The target is riboflavin kinase from a Rhodospirillaceae bacterium.

Target sequence: MQNKMLTGRITTGLGKAAGFMDVEWANQAFCDILGQLPFPGTVNVKLSSNEDMKVWSCIKSVPGQLIKPPDPNWCKSFVYKAEISGKIKAAIILPDVKDYPDDQMELIASENVRERLSLEDGDQVNIEIWVDGRLD

Starting binder sequence: MSELERLVERIREIAERIIERGKNHPDQQAFLEFIIEFFTPENIRAILDYYAEQLDPEDLERQAERMLETLERFLEELEEEEEEEEAQ

A model of the two together, with the target as the first chain:
């Protein structure tokens, strides 16, 4: 298992992963990943350095844990375990869609990240990501 | 299946070339350490074998193509930087 530290800024989200939060099968999958029921909504981060964007591109090309919806009208998502600011267990949800921005990350957590860390849009945040070639 | 095997072989080849050329790029060591540790021949095979149990063949090939395209882009960037340095 390999962990990488990336830095970005809190942004108003895309809403892509937030749609999954309203669906019961996805909430159960997220609960299994986080160990707790997820806090509603996503924390959205935009990467700012070119080296971090290159690392994120590499991570995205290596599959995370696959979430395969029971309804084929929903897209697949890849999940990477993460930690926000060294304090909050989280997961990055990457929808398998063609036009997802290269510098965006959407994260879920079991608590209100913005409140706990007093974060607003534009604030810098560190994201530690665990990348594992085998997800057993 | 033979197309997937061809893609795996190409991914392995390109990753090895990135690792070898990366020795000459100390300013990109964090990125290159990721490539060295994660895109080893054993790990590439293990990742795609893991996915082969879960993805339809077309989806698996698309993921392998994405991995190859990403690595090819990085190799090209390293070559361009070397050419710029030689021209300076």
């Amino acid at each position: 298992m390999q962990n990488k530290m990336l830095t970005g800024r809190i942004t108003t989200g895309l809403g892509k992963a937030a749609g999954f939060m309203d669906v019961e099968w996805a909430n159960q999958a997220f609960c299994d990943i986080l160990g707790q029921l997820p806090f509603p909504g996503t924390v959205n981060v935009k990467l700012s350095s070119n080296e971090d964007m290159k690392v994120w591109s590499c991570i995205k090309s290596v599959p995370g844990q696959l979430i395969k919806p029971p309804d084929p009208n929903w897209c697949k998502s890849f999940v990477y375990k993460a930690e926000i600011s060294g304090k909050i267990k989280a997961a990055i949800i990457l929808p398998d869609v063609k036009d997802y921005p290269d510098d965006q990350m959407e994260l879920i957590a079991s608590e209100n990240v913005r409140e706990r860390l007093s974060l607003e849009d534009g604030d810098q945040v560190n994201i530690e990501i665990w990348v594992d070639g085998r997800l057993d | 299946m033979s197309e997937l095997e061809r893609l795996v072989e190409r991914i392995r080849e390109i990753a090895e070339r990135i690792i070898e050329r990366g020795k000459n790029h100390p300013d990109q060591q964090a990125f290159l350490e990721f490539i060295i540790e994660f895109f080893t021949p054993e790990n590439i095979r293990a990742i795609l074998d893991y996915y082969a149990e879960q993805l339809d063949p077309e989806d698996l090939e698309r993921q392998a193509e994405r991995m190859l395209e990403t690595l090819e882009r990085f190799l090209e960037e390293l070559e361009e930087e070397e050419e710029e340095e030689e021209a300076q």

All structures and substitution effects described here come from computation, not from experiment.

## Trial 1: Glu33→Asp

Glu33→Asp shortens an acidic side chain in binder helix 2 that has no persistent contact with the target. Predicted binding is essentially unchanged, and the starting design remains the parent. Asp33 also stays clear of the target, which probably explains the indifference.

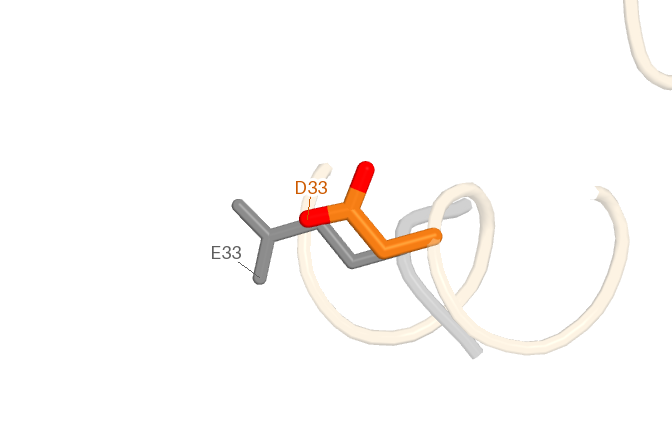
Glu33→Asp, with the old side chain in gray and the new in orange; target residues, blue in close-ups, are too distant to be drawn here. Only one of the repeated predictions is pictured each time, with dashes for its possible hydrogen bonds; a bond that most other predictions lack is treated as absent in the text.

## Trial 2: Phe31→Ala

Phe31→Ala removes a helix 2 aromatic ring. Phe31 lies against target Lys54 and Cys58 and forms a backbone hydrogen bond with target Glu51. The variant is predicted to bind better and becomes the parent. Ala31 touches target Lys54 and Val55, and binder Gln28 now reaches that lysine, although binder Phe74 leaves target Cys58. A small side chain may let this region settle more comfortably against the target helix.

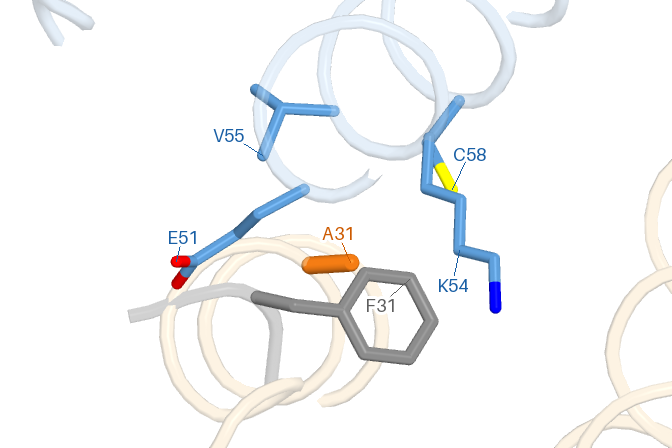
Phe31→Ala beside target Glu51, Lys54, Val55 and Cys58.

## Trial 3: Phe34→Tyr

Phe34→Tyr adds a hydroxyl to a helix 2 ring nestled among target Lys4, Cys58, Ile59, Val62 and Val131. Predicted affinity is lower, so the parent is retained. Tyr34 keeps these neighbors and adds a hydrogen bond to the backbone of target Cys58. That bond may not repay the cost of burying a polar group in a largely hydrophobic site.

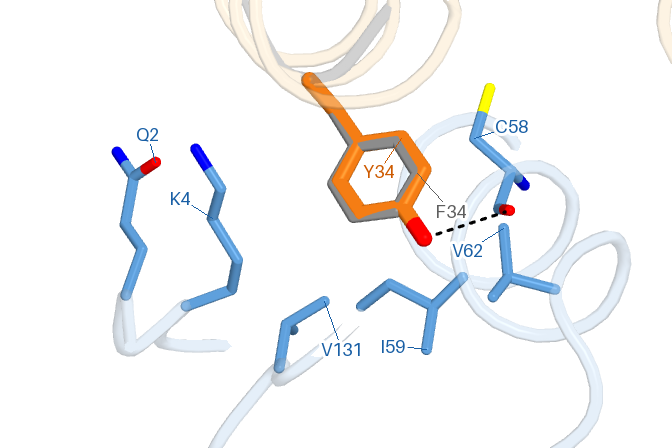
Phe34→Tyr among target Gln2, Lys4, Cys58, Ile59, Val62 and Val131.

## Trial 4: Glu81→Ile

In helix 4, Glu81→Ile replaces a residue that forms a salt bridge with target Lys54. The substitution is computed to be about neutral and is not kept. Ile81 has no lasting target contact, and binder Gln28 no longer rests on the lysine. This particular salt bridge appears to contribute little.

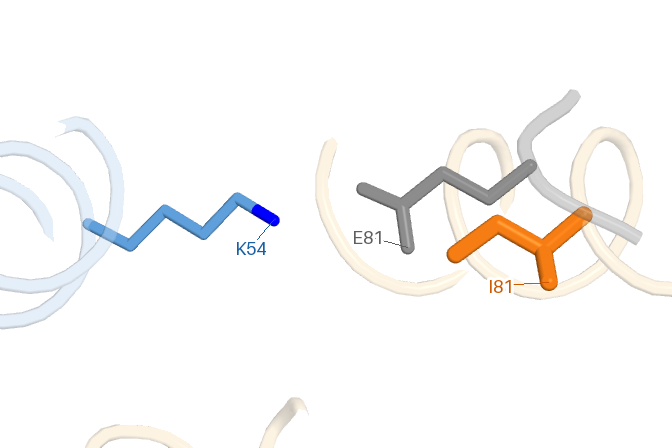
Glu81→Ile with target Lys54.

## Trial 5: Ala31→Asp

Ala31→Asp puts a negative charge where the parent's alanine touches target Lys54 and Val55. Predicted binding is much weaker, and alanine stays. The complex cannot be modelled reliably, so no new contacts can be assigned. Plausibly, a carboxylate is costly to bury beside the valine and is repelled by nearby target Glu51, whereas alanine is both small and nonpolar.

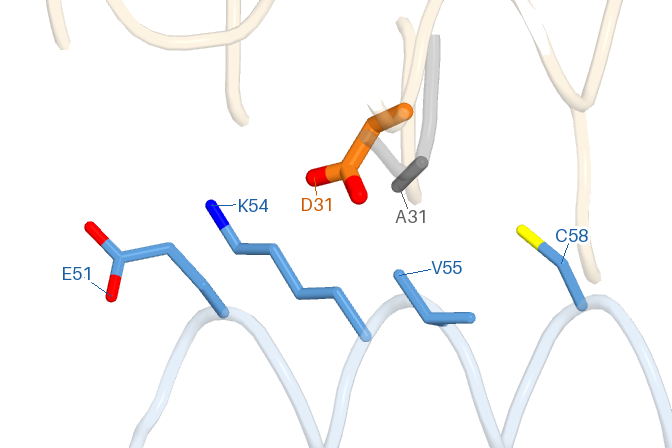
Ala31→Asp with target Glu51, Lys54, Val55 and Cys58.

## Trial 6: Gln54→Arg

Gln54→Arg lengthens and charges a residue in binder helix 3 that only grazes target Leu66 and Lys68. Predicted affinity is much higher, and the substitution joins Phe31→Ala in the parent. Arg54 makes the same marginal contacts. Elsewhere, binder Glu37 gains a backbone hydrogen bond with target Arg134, binder Phe38 meets that arginine, and binder Glu42 meets target Asp136, while the salt bridge from binder Glu81 disappears. Closer engagement of the target's C-terminal tail may underlie the gain, but the local contacts do not explain how Arg54 brings it about.

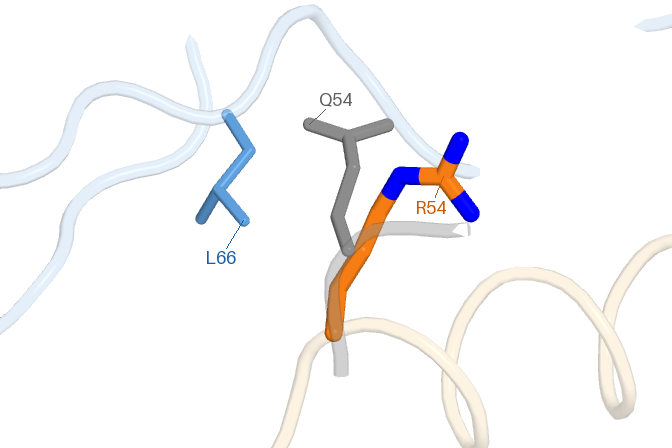
Gln54→Arg near target Leu66.

## Trial 7: Phe38→Tyr

Phe38→Tyr adds a hydroxyl to the helix 2 ring that rests on target Val131, Gly133 and Arg134. The change is expected to hurt binding and is dropped. Tyr38 retains those contacts, reaches target Val62 and hydrogen-bonds to the backbone of target Val131. However, binder Glu37, Glu42 and Asn43 lose interactions with the tail, suggesting that accommodating the hydroxyl displaces this segment.

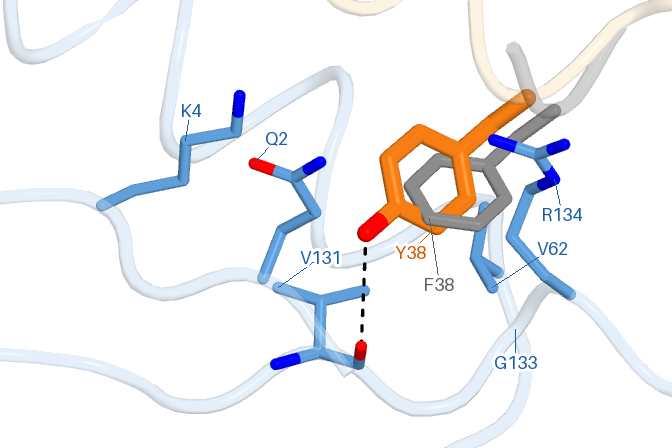
Phe38→Tyr with target residues including Val62, Val131, Gly133 and Arg134.

## Trial 8: Glu42→Phe

Glu42→Phe exchanges an acidic helix 3 residue, which lies against target Asp136, for an aromatic one. The variant is predicted to bind far worse, leaving the parent in place. Phe42 hardly reaches the aspartate, and binder Glu37, Phe38 and Asn43 all lose contact with target Arg134. Although the substitution separates no favorable charge pair, a bulky hydrophobic ring seems ill suited to the polar end of the tail.

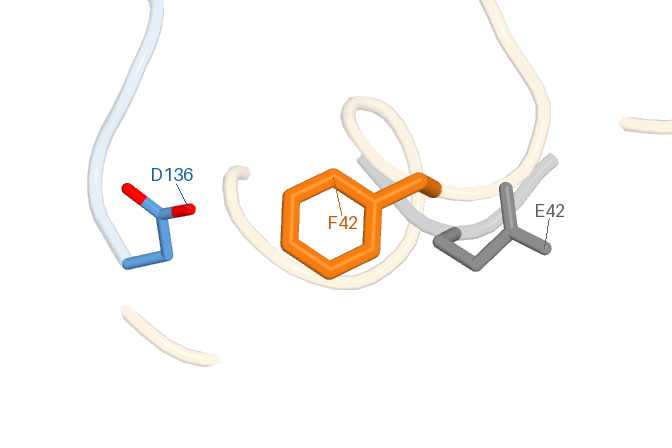
Glu42→Phe next to target Asp136.

## Trial 9: Ile35→Tyr

Ile35→Tyr enlarges a helix 2 residue in contact with target Cys58. It is computed to be strongly unfavorable and is not adopted. Tyr35 still touches the cysteine, but binder Glu37, Glu42 and Asn43 lose links to target Arg134, Asp136 and Gly133, respectively. The larger ring may shift the binder enough to loosen the tail.

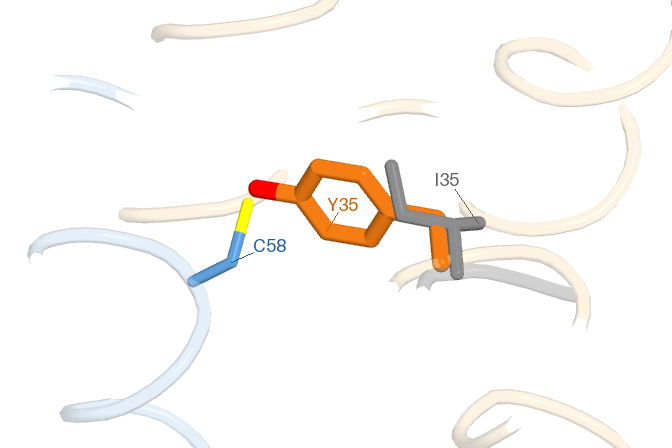
Ile35→Tyr beside target Cys58.

## Trial 10: Glu37→Asn

Glu37→Asn shortens and neutralizes a helix 2 residue that hydrogen-bonds to target Gln2 and has a backbone hydrogen bond with target Arg134. Predicted binding is far weaker, so glutamate is retained. Asn37 only brushes the glutamine, and the bond to the arginine is gone. Binder Tyr51 gains hydrogen bonds to the backbone of target Pro63 and Gly64, evidently without compensating. Glutamate's reach, and perhaps its charge, probably helps engage both ends of the target chain.

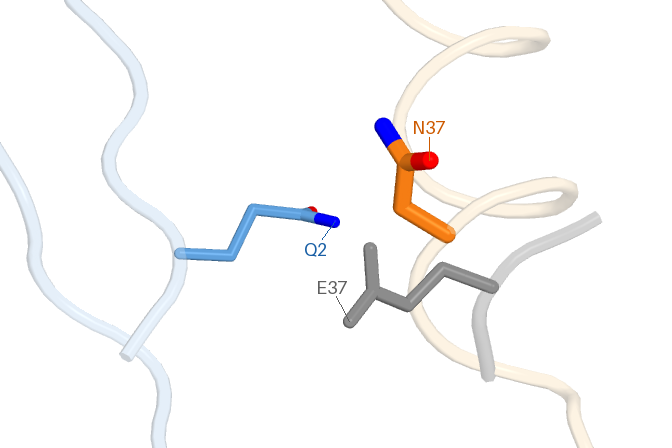
Glu37→Asn with target Gln2.

## Trial 11: Asn43→Tyr

Asn43→Tyr replaces a helix 3 amide that hydrogen-bonds to the backbone of target Gly133, Leu135 and Asp136 and also touches target Arg134. Predicted affinity is much lower, and the parent stands. Tyr43 instead lies against target Val62 and Gly133 and bonds to the backbone of target Asp132, while binder Glu37 and Phe38 lose tail contacts. A compact amide that both donates and accepts hydrogen bonds likely organizes the tail in a way tyrosine cannot.

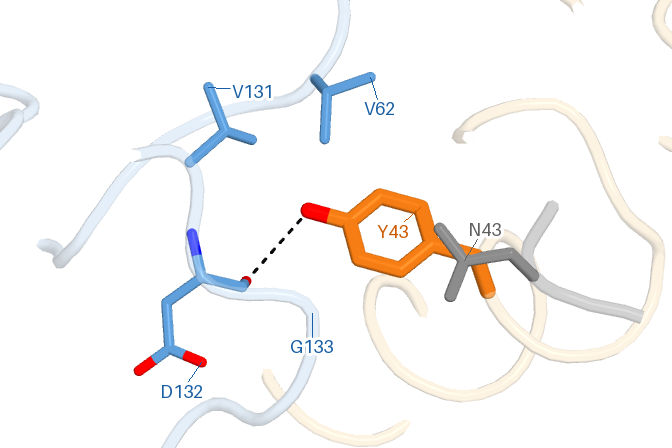
Asn43→Tyr, with the old binder overlaid on the new pose, near target Val62, Val131, Asp132 and Gly133.

## Trial 12: Tyr50→Arg

Tyr50→Arg puts a flexible, charged side chain in place of a helix 3 ring that contacts target Pro63 and Leu135. This is expected to hurt binding severely and is not carried forward. Arg50 leaves both partners and merely skims target Asp132, and binder Glu42 and Asn43 lose their hold on target Asp136. The ring probably supplies a nonpolar surface that bridges the proline and the tail.

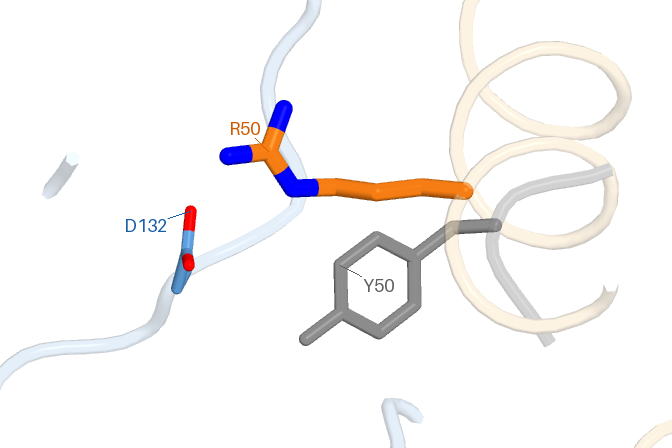
Tyr50→Arg near target Asp132, with the old binder superimposed on the new pose.

## Trial 13: Phe38→Leu

Phe38→Leu keeps hydrophobic character but removes the ring that contacts target Val131, Gly133 and Arg134. The variant is predicted to bind much worse and is set aside. Leu38 touches only target Val62, and binder Glu37 and Glu42 also lose tail contacts. Together with the tyrosine result, this suggests that the site favors a broad, flat ring without a polar tip.

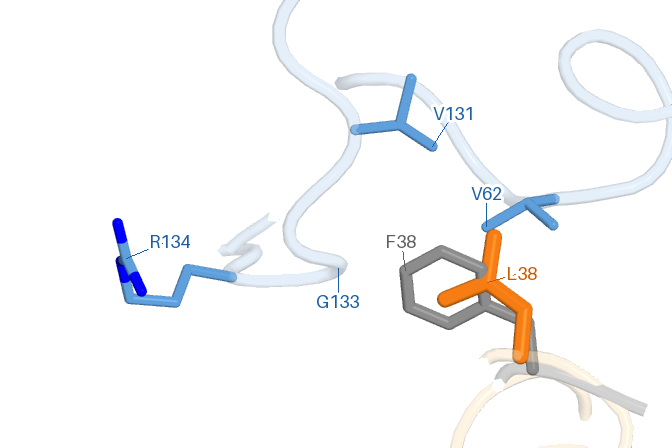
Phe38→Leu among target Val62, Val131, Gly133 and Arg134.

## Trial 14: Thr70→Ile

Thr70→Ile removes the hydroxyl from a helix 4 residue that sits against target Ser57 and Cys58 and hydrogen-bonds to target Ser61. The substitution is computed to be highly unfavorable, so threonine stays. Ile70 contacts target Lys60 and Ser61 without a hydrogen bond. A small polar side chain appears to suit this serine-bearing helix face better than a larger hydrocarbon.

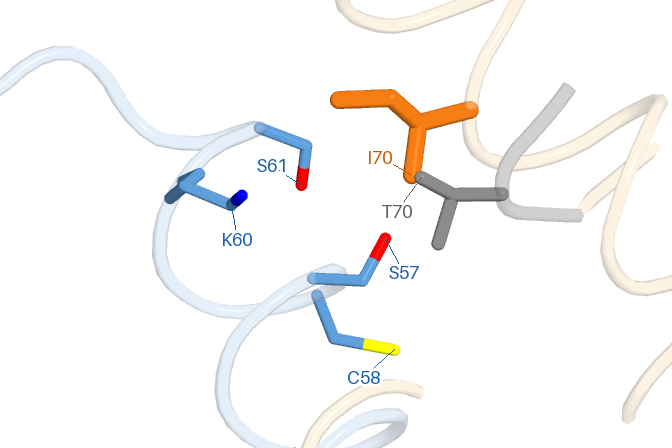
Thr70→Ile with target Ser57, Cys58, Lys60 and Ser61.

## Trial 15: Arg73→Tyr

Arg73→Tyr alters a helix 4 residue in only glancing contact with target Asp102. Predicted binding is much weaker, and the parent is unchanged. Tyr73 has no consistent target contact, and binder Glu42 and Asn43 lose interactions with the tail. Lost attraction to the aspartate may contribute, but the local contacts do not account for so large an effect.

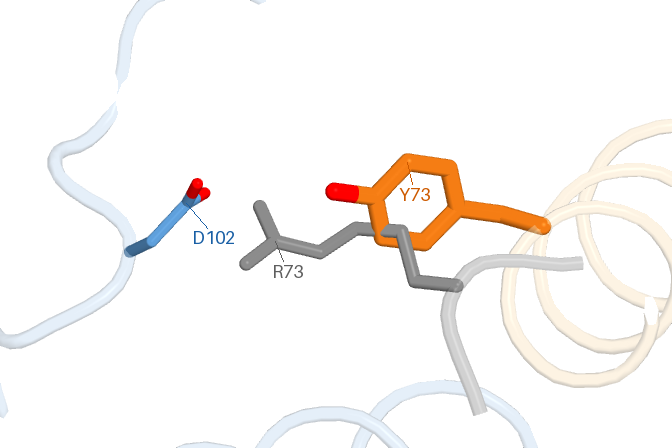
Arg73→Tyr near target Asp102.

## Trial 16: Ile11→Leu

Ile11→Leu changes the branching of a helix 1 side chain that makes no sustained contact with the target. Predicted affinity is higher, and this variant becomes the parent. Leu11 is likewise outside the interface. Target Lys4 gains a backbone hydrogen bond with binder Ala30 and a salt bridge with binder Glu33, while binder Gln63 moves its hydrogen bond from target Asp96 to the backbone of target Lys60. The effect is presumably indirect, perhaps through repacking of the binder's helices.

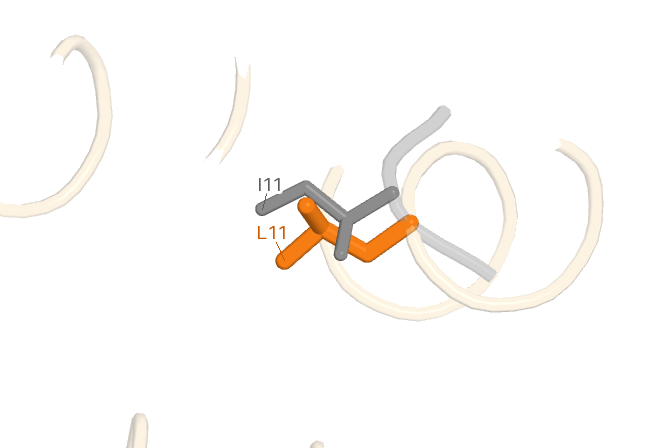
Ile11→Leu, with no target residue near enough to be drawn.

## Trial 17: Gln28→Lys

Gln28→Lys introduces a positive charge at a binder loop position that touches and hydrogen-bonds to target Lys54. The variant is predicted to bind far worse and is discarded. Lys28 makes no stable target contact, and the interactions of binder Ala30 and Glu33 with target Lys4 vanish. Repulsion between the new lysine and target Lys54 is a likely cause.

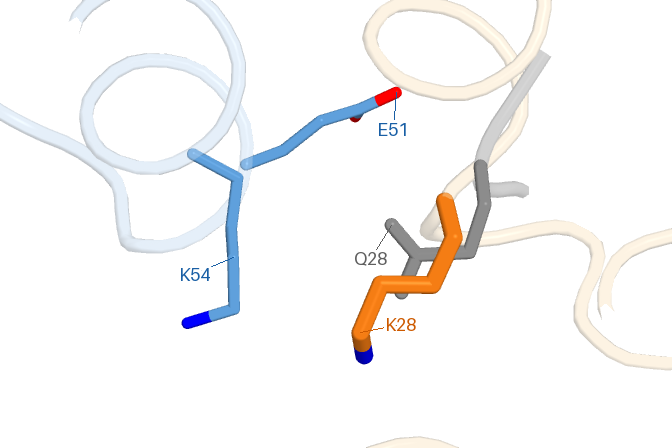
Gln28→Lys with target Glu51 and Lys54.

## Final design

The best design is Ile11→Leu + Phe31→Ala + Gln54→Arg. It is predicted to bind far better than the starting design, and its interface is modelled with confidence.

Final binder sequence: MSELERLVERLREIAERIIERGKNHPDQQAALEFIIEFFTPENIRAILDYYAERLDPEDLERQAERMLETLERFLEELEEEEEEEEAQ

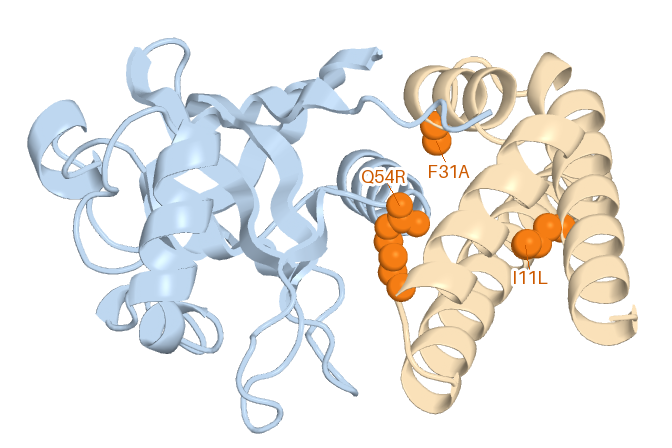
The final complex, with the target in pale blue, the binder in pale orange and the side chains from Ile11→Leu + Phe31→Ala + Gln54→Arg as orange spheres.

## What the target favors in a binder

The predictions favor a hydrophobic center combined with a hold on the target's C-terminal tail. Binder Phe34 covers target Cys58, Ile59, Val62 and Val131, with Ile35 of the binder alongside. The tail is best served by phenylalanine at binder position 38, glutamates at 37 and 42, a compact amide at 43 and an aromatic ring at 50. Many unfavorable substitutions share a loss of tail contacts.

Along the target helix, the predictions favor a small nonpolar residue at binder position 31, a neutral hydrogen-bonding residue at 28 and a small hydroxyl-bearing one at 70. Binder Leu11, Arg54 and Arg73 are also preferred despite little or no direct contact, so peripheral positions deserve attention.

The changes to avoid in the binder, as computed, are hydroxyls on the rings at 34 and 38, leucine at 38, large rings at 31, 35, 42, 43 or 73, and a shorter neutral residue at 37. Negative charge at 31, positive charge at 28 or 50 and a larger nonpolar residue at 70 are also disfavored. A new hydrogen bond is not expected to help when it comes at the expense of the hydrophobic center or the hold on the tail.